# Antibody Fv variants against a Bacteroidota acyl carrier protein

The target is acyl carrier protein from Bacteroidota: MENFKKTFDKLLIDTLGISQEDIKFDVHFTNDLGADSLDLVELTIEFEKVFKITIPDKDVEQLQTIGDVESYLKKQVELCLKY

The starting Fv, numbered sequentially along each chain, is: VH: EVQLLESGGGLVQPGGSLRLSCAASGFTLSYKAMSWVRQAPGKGLEWVSAIDGDDGSTYYADSVKGRFTISRDNSKNTLYLQMNSLRAEDTAVYYCAKAGVLLRYWGQGTLVTVSS VL: DIQMTQSPSSLSASVGDRVTITCRASQSINKYLNWYQQKPGKAPKLLIYAANKLQSGVPSRFSGSGSGTDFTLTISSLQPEDFATYYCQQFDSYLIFTFGQGTKVEIK

All structures and effects on binding described here come from computation, not experiment.

## 1. Heavy-chain Y31G and D54E, light-chain D92F

Heavy-chain Tyr31 (CDR-H1) rests against target Ile13 and the Gly17–Ser19 loop, while Asp54 (CDR-H2) contacts target Lys10, Ile13 and Asp14. Light-chain Asp92 (CDR-L3) has a backbone hydrogen bond with target Lys49.

Computed binding goes down, so the starting design remains the current lead. Phe92 keeps the backbone bond, but Glu54 retains only its salt bridge to target Lys10 and an unfavorable proximity to Asp14. Gly31 gives up the tyrosine's packing, a plausible cost.

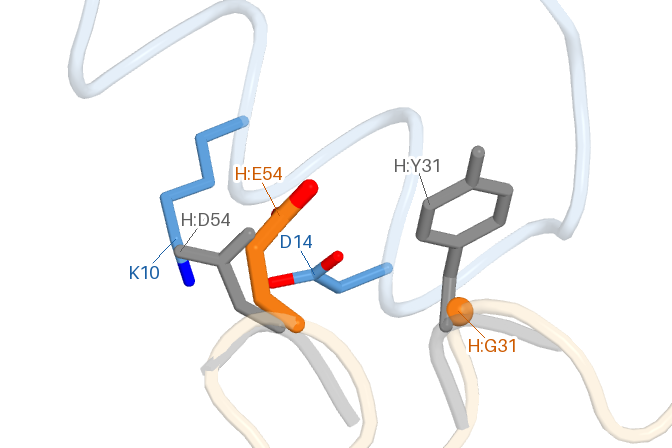
Heavy-chain D54E and Y31G near target Lys10 and Asp14, with the old binder overlaid on the new pose (old side chains gray, new orange, target residues blue). These views use one predicted model apiece and draw its polar contacts as dashes; the text counts only contacts that most of the models share.

## 2. Heavy-chain D52S and V101L, light-chain Y94L

Heavy-chain Asp52 (CDR-H2) forms a salt bridge with target Lys10, and Val101 (CDR-H3) nestles against the target helix at Glu42, Ile45 and Glu46. Light-chain Tyr94 (CDR-L3) hydrogen-bonds to target Asp14.

The variant is predicted to weaken binding sharply. Its placement is too uncertain to read contacts from, though serine lacks the original charge and leucine cannot replace a tyrosine hydroxyl.

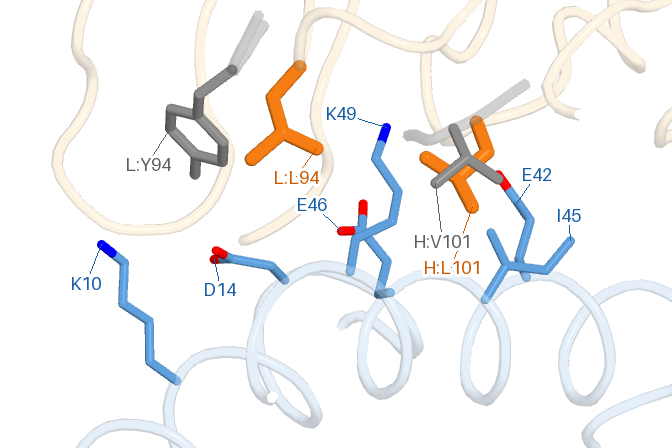
Heavy-chain V101L and light-chain Y94L with target Lys10, Asp14, Glu42, Ile45 and Glu46.

## 3. Heavy-chain G100H and L102Y, light-chain Y94K

In CDR-H3, heavy-chain Gly100 grazes target Glu42 and Glu46, and Leu102 lies against Glu42 with a backbone hydrogen bond. Light-chain Tyr94 bonds to target Asp14.

The predicted effect is strongly negative. No reliable complex emerges; crowding by the new rings and loss of Tyr94 are both possible causes.

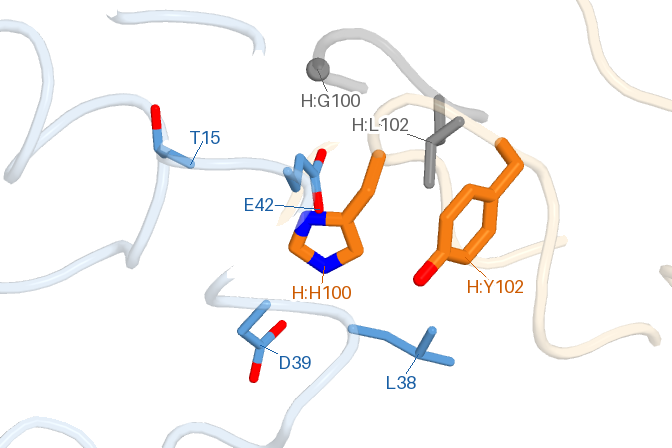
Heavy-chain G100H and L102Y with target Thr15, Leu38, Asp39 and Glu42.

## 4. Light-chain K53R and Q55I

Both substitutions fall in CDR-L2, where Lys53 pairs with target Asp57 and Gln55 contacts target Leu38.

Computed binding is essentially unchanged, and the current lead stays. Arg53 switches to target Glu48, while Ile55 only brushes Leu38. Trading one salt bridge for another may offer little net gain.

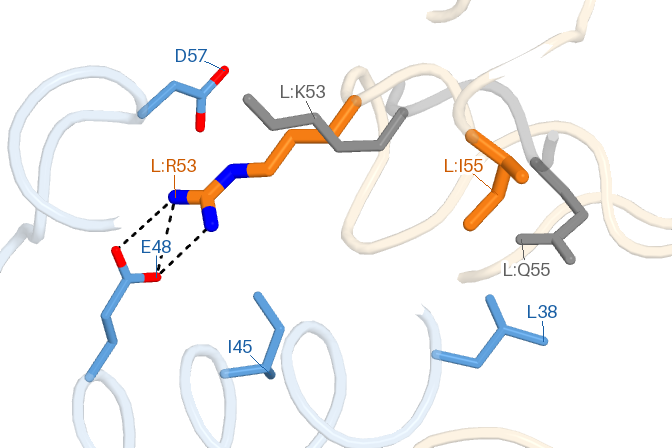
Light-chain K53R and Q55I with target Leu38, Glu48 and Asp57.

## 5. Heavy-chain G100R, light-chain Y49W and Q55L

Heavy-chain Gly100 sits just off target Glu42 and Glu46. Light-chain Tyr49, a framework residue, covers target Val41 and Ile45, and Gln55 meets target Leu38.

These substitutions are predicted to diminish binding. The modelled arrangement is unreliable. Arginine would complement the nearby acids, but there may be too little room for it or for tryptophan.

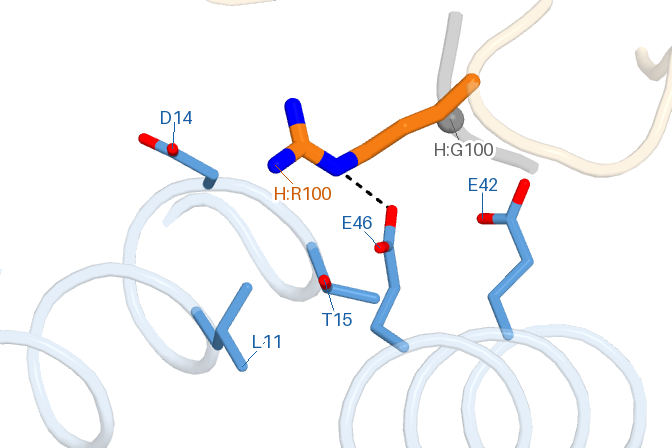
Heavy-chain G100R with target Asp14, Thr15, Glu42 and Glu46.

## 6. Heavy-chain K32P and L102M, light-chain I96V

Heavy-chain Lys32 (CDR-H1) touches target Gly17, and Leu102 engages target Glu42. Light-chain Ile96 (CDR-L3) has no persistent target contact.

Computed binding goes up, and this variant becomes the current lead. Pro32 still meets Gly17, Val96 stays clear, and flexible Met102 additionally reaches target Leu38. Heavy-chain Gly53 gains a backbone hydrogen bond with target Asp14, while Asp54 exchanges its Lys10 salt bridge for packing. Extra hydrophobic contact may help, although no substitution is tested alone.

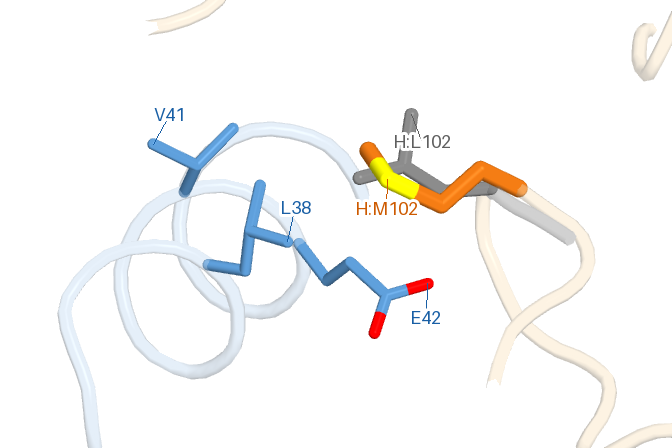
Heavy-chain L102M with target Leu38, Val41 and Glu42.

## 7. Heavy-chain S57N, light-chain Y49M and D92V

Heavy-chain Ser57 (CDR-H2) makes no lasting target contact. Light-chain Tyr49 covers target Val41 and Ile45, and Asp92 bonds to target Lys49 through the backbone.

The combination is predicted to strengthen binding and becomes the current lead. Asn57 remains unengaged, Met49 adds target Leu38, and Val92 preserves the backbone bond. Light-chain Tyr94 gains packing against target Leu11, Asp14 and Glu46. This closer fit, or one less negative charge facing an acidic target, may outweigh the loss of heavy-chain Asp55's salt bridge to Lys10 and Met102's bond to Glu42.

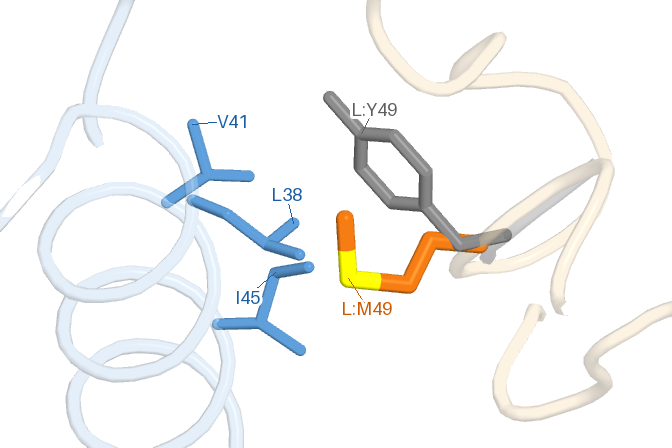
Light-chain Y49M with target Leu38, Val41 and Ile45.

## 8. Heavy-chain D54N, light-chain S93D

Heavy-chain Asp54 lies against target Lys10 and Ile13, with a backbone hydrogen bond to Asp14. Light-chain Ser93 (CDR-L3) skims target Lys49.

The predicted effect is negative. Asn54 keeps only the Ile13 contact, and Asp93 forms no salt bridge with Lys49. The variant thus appears to shed useful contacts while introducing an unpaired charge.

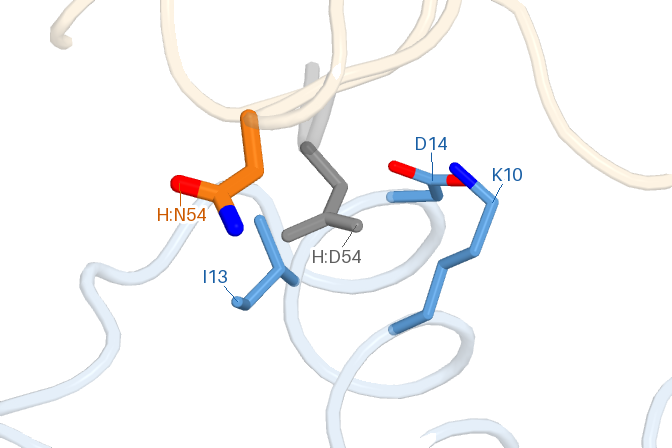
Heavy-chain D54N with target Lys10, Ile13 and Asp14.

## 9. Heavy-chain D52P and V101N

Asp52 pairs with target Lys10, close to the like-charged Asp14. Val101 contacts target Glu42, Ile45 and Glu46.

Computed binding goes down steeply. Pro52 scarcely reaches the target, and heavy-chain Asp54 takes over the Lys10 salt bridge but loses its Asp14 bond. Asn101 hydrogen-bonds to target Glu46 but abandons Glu42 and Ile45. Proline may distort CDR-H2, and a polar amide seems a poor replacement for valine's hydrophobic packing.

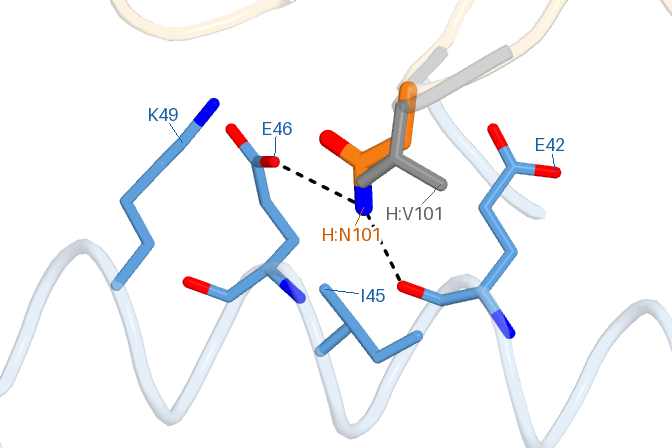
Heavy-chain V101N with target Glu42, Ile45 and Glu46.

## 10. Heavy-chain Y31V and R104T, light-chain V92D

In the current lead, heavy-chain Tyr31 only skims the target's Ile13–Ser19 stretch, while Arg104 (CDR-H3) forms salt bridges with target Asp36 and Asp39 and touches Leu38. Light-chain Val92 has the backbone bond to target Lys49.

This set is predicted to diminish binding greatly. Val31 is marginally engaged and Asp92 keeps the bond, but Thr104 retains only Leu38. Leaving the target's acidic cluster without arginine is a likely contributor.

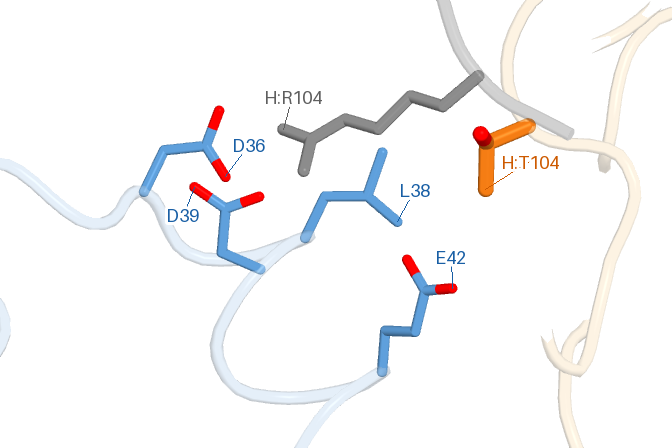
Heavy-chain R104T with target Asp36, Leu38, Asp39 and Glu42.

## 11. Heavy-chain T28I, Y31I and A33V

Within CDR-H1, Thr28 is unengaged, Tyr31 makes glancing contacts, and Ala33 shares a backbone-to-backbone hydrogen bond with target Asp14.

The predicted effect is large and negative. Ile28 remains unengaged and Ile31 meets target Ile13 and Asp14, but Val33 loses the bond, as does heavy-chain Gly53. Branched side chains may hold these loops away from the target's helix end.

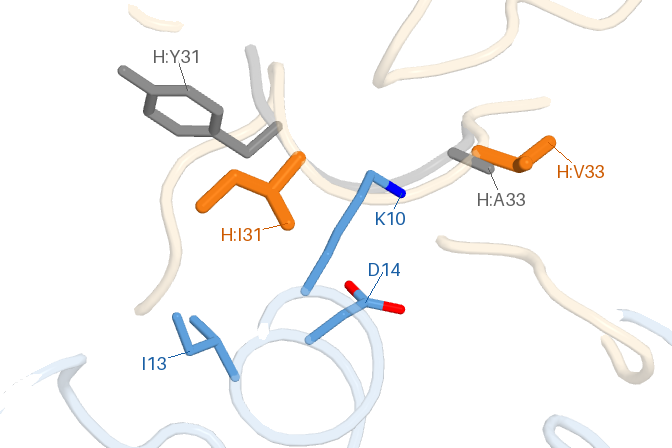
Heavy-chain Y31I and A33V near target Lys10, Ile13 and Asp14, with the old binder overlaid on the new pose.

## 12. Heavy-chain K98Y, A99R and M102K

In CDR-H3, Lys98 pairs with target Glu42 and hydrogen-bonds to the Thr15 backbone. Ala99 grazes target Asp14 and Glu42, and Met102 contacts target Leu38 and Glu42.

Computed binding holds about level, so the variant is not kept. Tyr98 disengages, but Arg99 bonds to the target backbone at Thr15 and Leu16 and pairs with Asp39. Lys102 pairs with target Asp39 and Glu42, while heavy-chain Arg104 releases Asp39. The new positive charges seem mostly to take over existing roles.

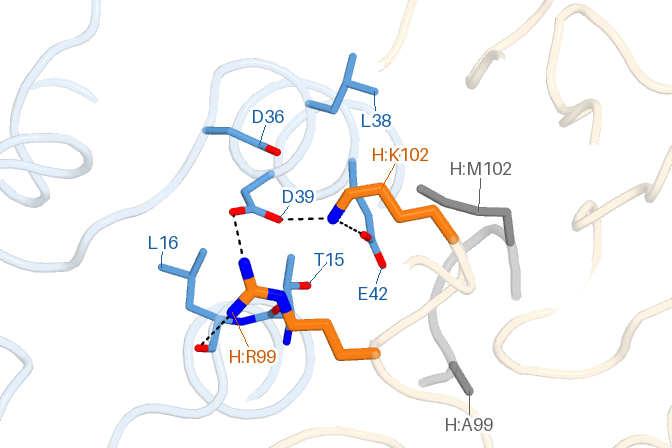
Heavy-chain M102K and A99R with target Thr15, Leu16, Asp39 and Glu42.

## 13. Heavy-chain P32L, light-chain M49Y

Heavy-chain Pro32 touches target Gly17, and light-chain Met49 spans target Leu38, Val41 and Ile45.

The pair is predicted to boost binding, making this variant the current lead. Leu32 extends to target Leu16, Tyr49 keeps Val41 and Ile45, and heavy-chain Met102 regains its backbone bond with target Glu42. Either substitution could be responsible. The benefit of restoring tyrosine alongside Leu32 also suggests that Met49 may not have driven variant 7's gain.

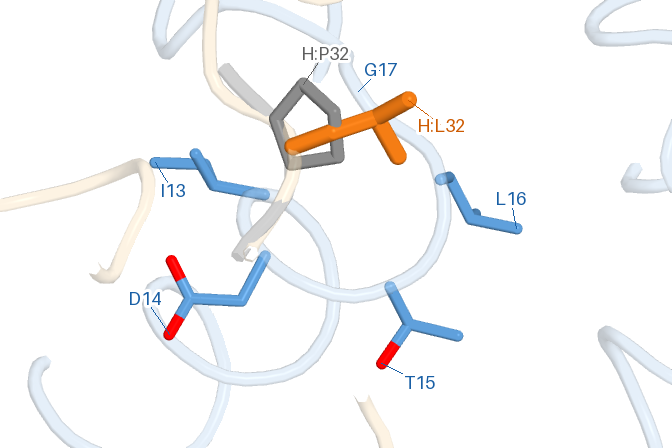
Heavy-chain P32L with target Leu16 and Gly17.

## 14. Heavy-chain S30K, light-chain Y49K and Y94F

Heavy-chain Ser30 (CDR-H1) brushes target Gly17. Light-chain Tyr49 covers target Val41 and Ile45, while Tyr94 contacts target Lys10, Leu11 and Glu46 and hydrogen-bonds to Asp14.

Computed binding goes down markedly. No trustworthy binding mode is found, but phenylalanine lacks the hydroxyl for Asp14, and lysine is a poor chemical match for Val41 and Ile45.

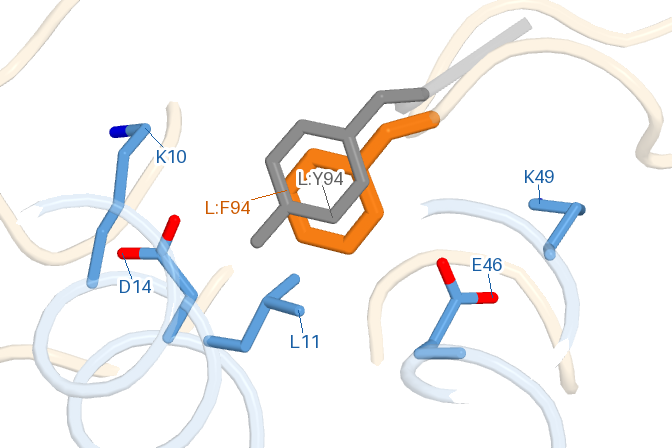
Light-chain Y94F with target Lys10, Leu11, Asp14 and Glu46.

## 15. Heavy-chain Y31G and L32P

Tyr31 now rests against target Ile13 and Gly17–Ser19, and Leu32 against target Leu16 and Gly17.

The substitutions are predicted to weaken binding. Gly31 makes only faint contact, Pro32 loses Leu16, and heavy-chain Lys98 releases target Thr15 and Glu42. Shrinking both side chains probably loosens CDR-H1's hold on the target loop.

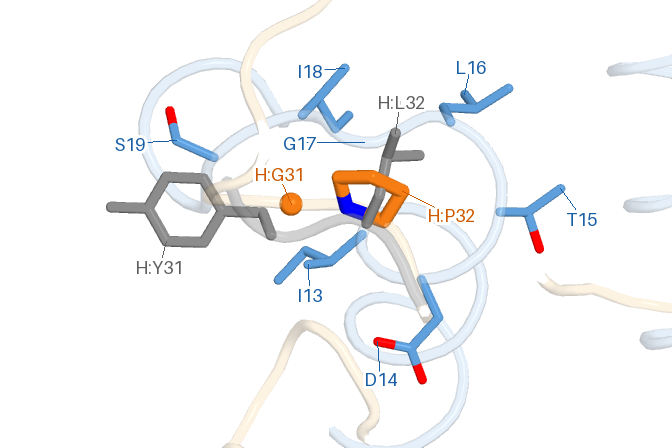
Heavy-chain Y31G and L32P with target Ile13, Leu16, Gly17, Ile18 and Ser19.

## 16. Heavy-chain L32P and D55G

Leu32 contacts target Leu16 and Gly17, whereas Asp55 (CDR-H2) has no consistent partner.

The predicted effect is roughly neutral, and the current lead stands. Gly55 is unengaged, Pro32 loses Leu16, and heavy-chain Tyr31 loses much of its packing. A new backbone bond between heavy-chain Ser30 and target Gly17, or the removed negative charge, may compensate. Leu32 therefore appears helpful at most, rather than essential.

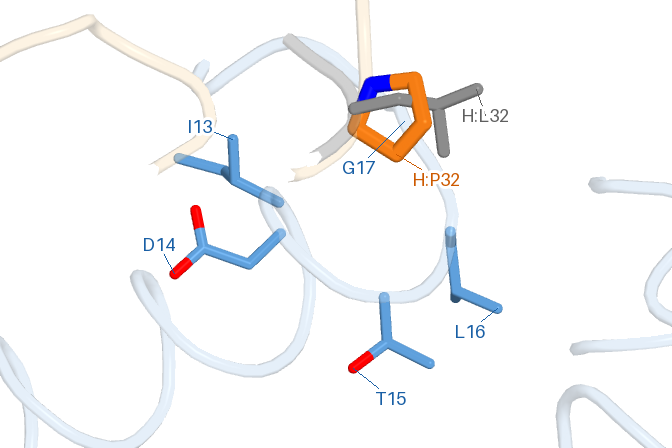
Heavy-chain L32P with target Leu16 and Gly17.

## What the predictions favor

Variant 13 is the best design, with a confidently modelled interface and computed binding far above the start. It carries heavy-chain K32L, S57N and L102M and light-chain D92V and I96V.

Its sequence is: VH: EVQLLESGGGLVQPGGSLRLSCAASGFTLSYLAMSWVRQAPGKGLEWVSAIDGDDGNTYYADSVKGRFTISRDNSKNTLYLQMNSLRAEDTAVYYCAKAGVMLRYWGQGTLVTVSS VL: DIQMTQSPSSLSASVGDRVTITCRASQSINKYLNWYQQKPGKAPKLLIYAANKLQSGVPSRFSGSGSGTDFTLTISSLQPEDFATYYCQQFVSYLVFTFGQGTKVEIK

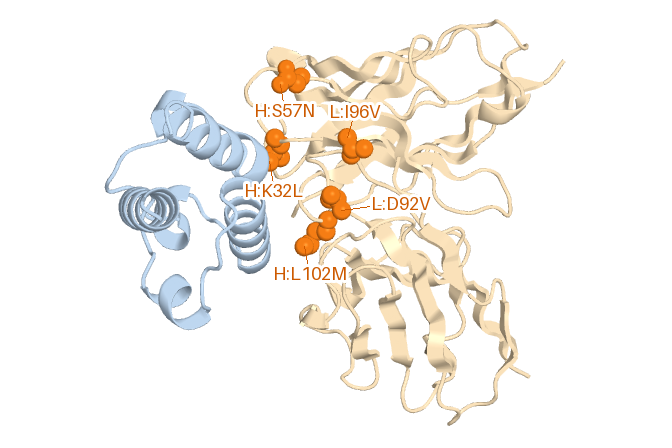
The final complex, with the target pale blue, the binder pale orange and side chains that differ from the start as orange spheres.

Because substitutions are tested in groups, individual preferences are inferred. The predictions favor positive charge in CDR-H3, supplied by heavy-chain Lys98 and Arg104, against target Asp36, Asp39 and Glu42. They also favor hydrophobic cover for target Leu38, Val41 and Ile45, from heavy-chain Val101 and Met102 and light-chain Tyr49 and Phe91.

Around target Lys10 and Asp14, the preferred set is small heavy-chain Ala33 and Gly53, acidic Asp52 and Asp54, and light-chain Tyr94 with both ring and hydroxyl. Heavy-chain Tyr31 and Leu32 cover the target's Leu16–Ser19 stretch, while light-chain position 92 bonds through the backbone and needs no charge.

The predictions disfavor variants that enlarge heavy-chain Gly100 or Ala33, replace Tyr31, Asp52, Asp54, Val101 or Arg104, or alter light-chain Tyr94. Merely rearranging salt bridges brings no computed gain.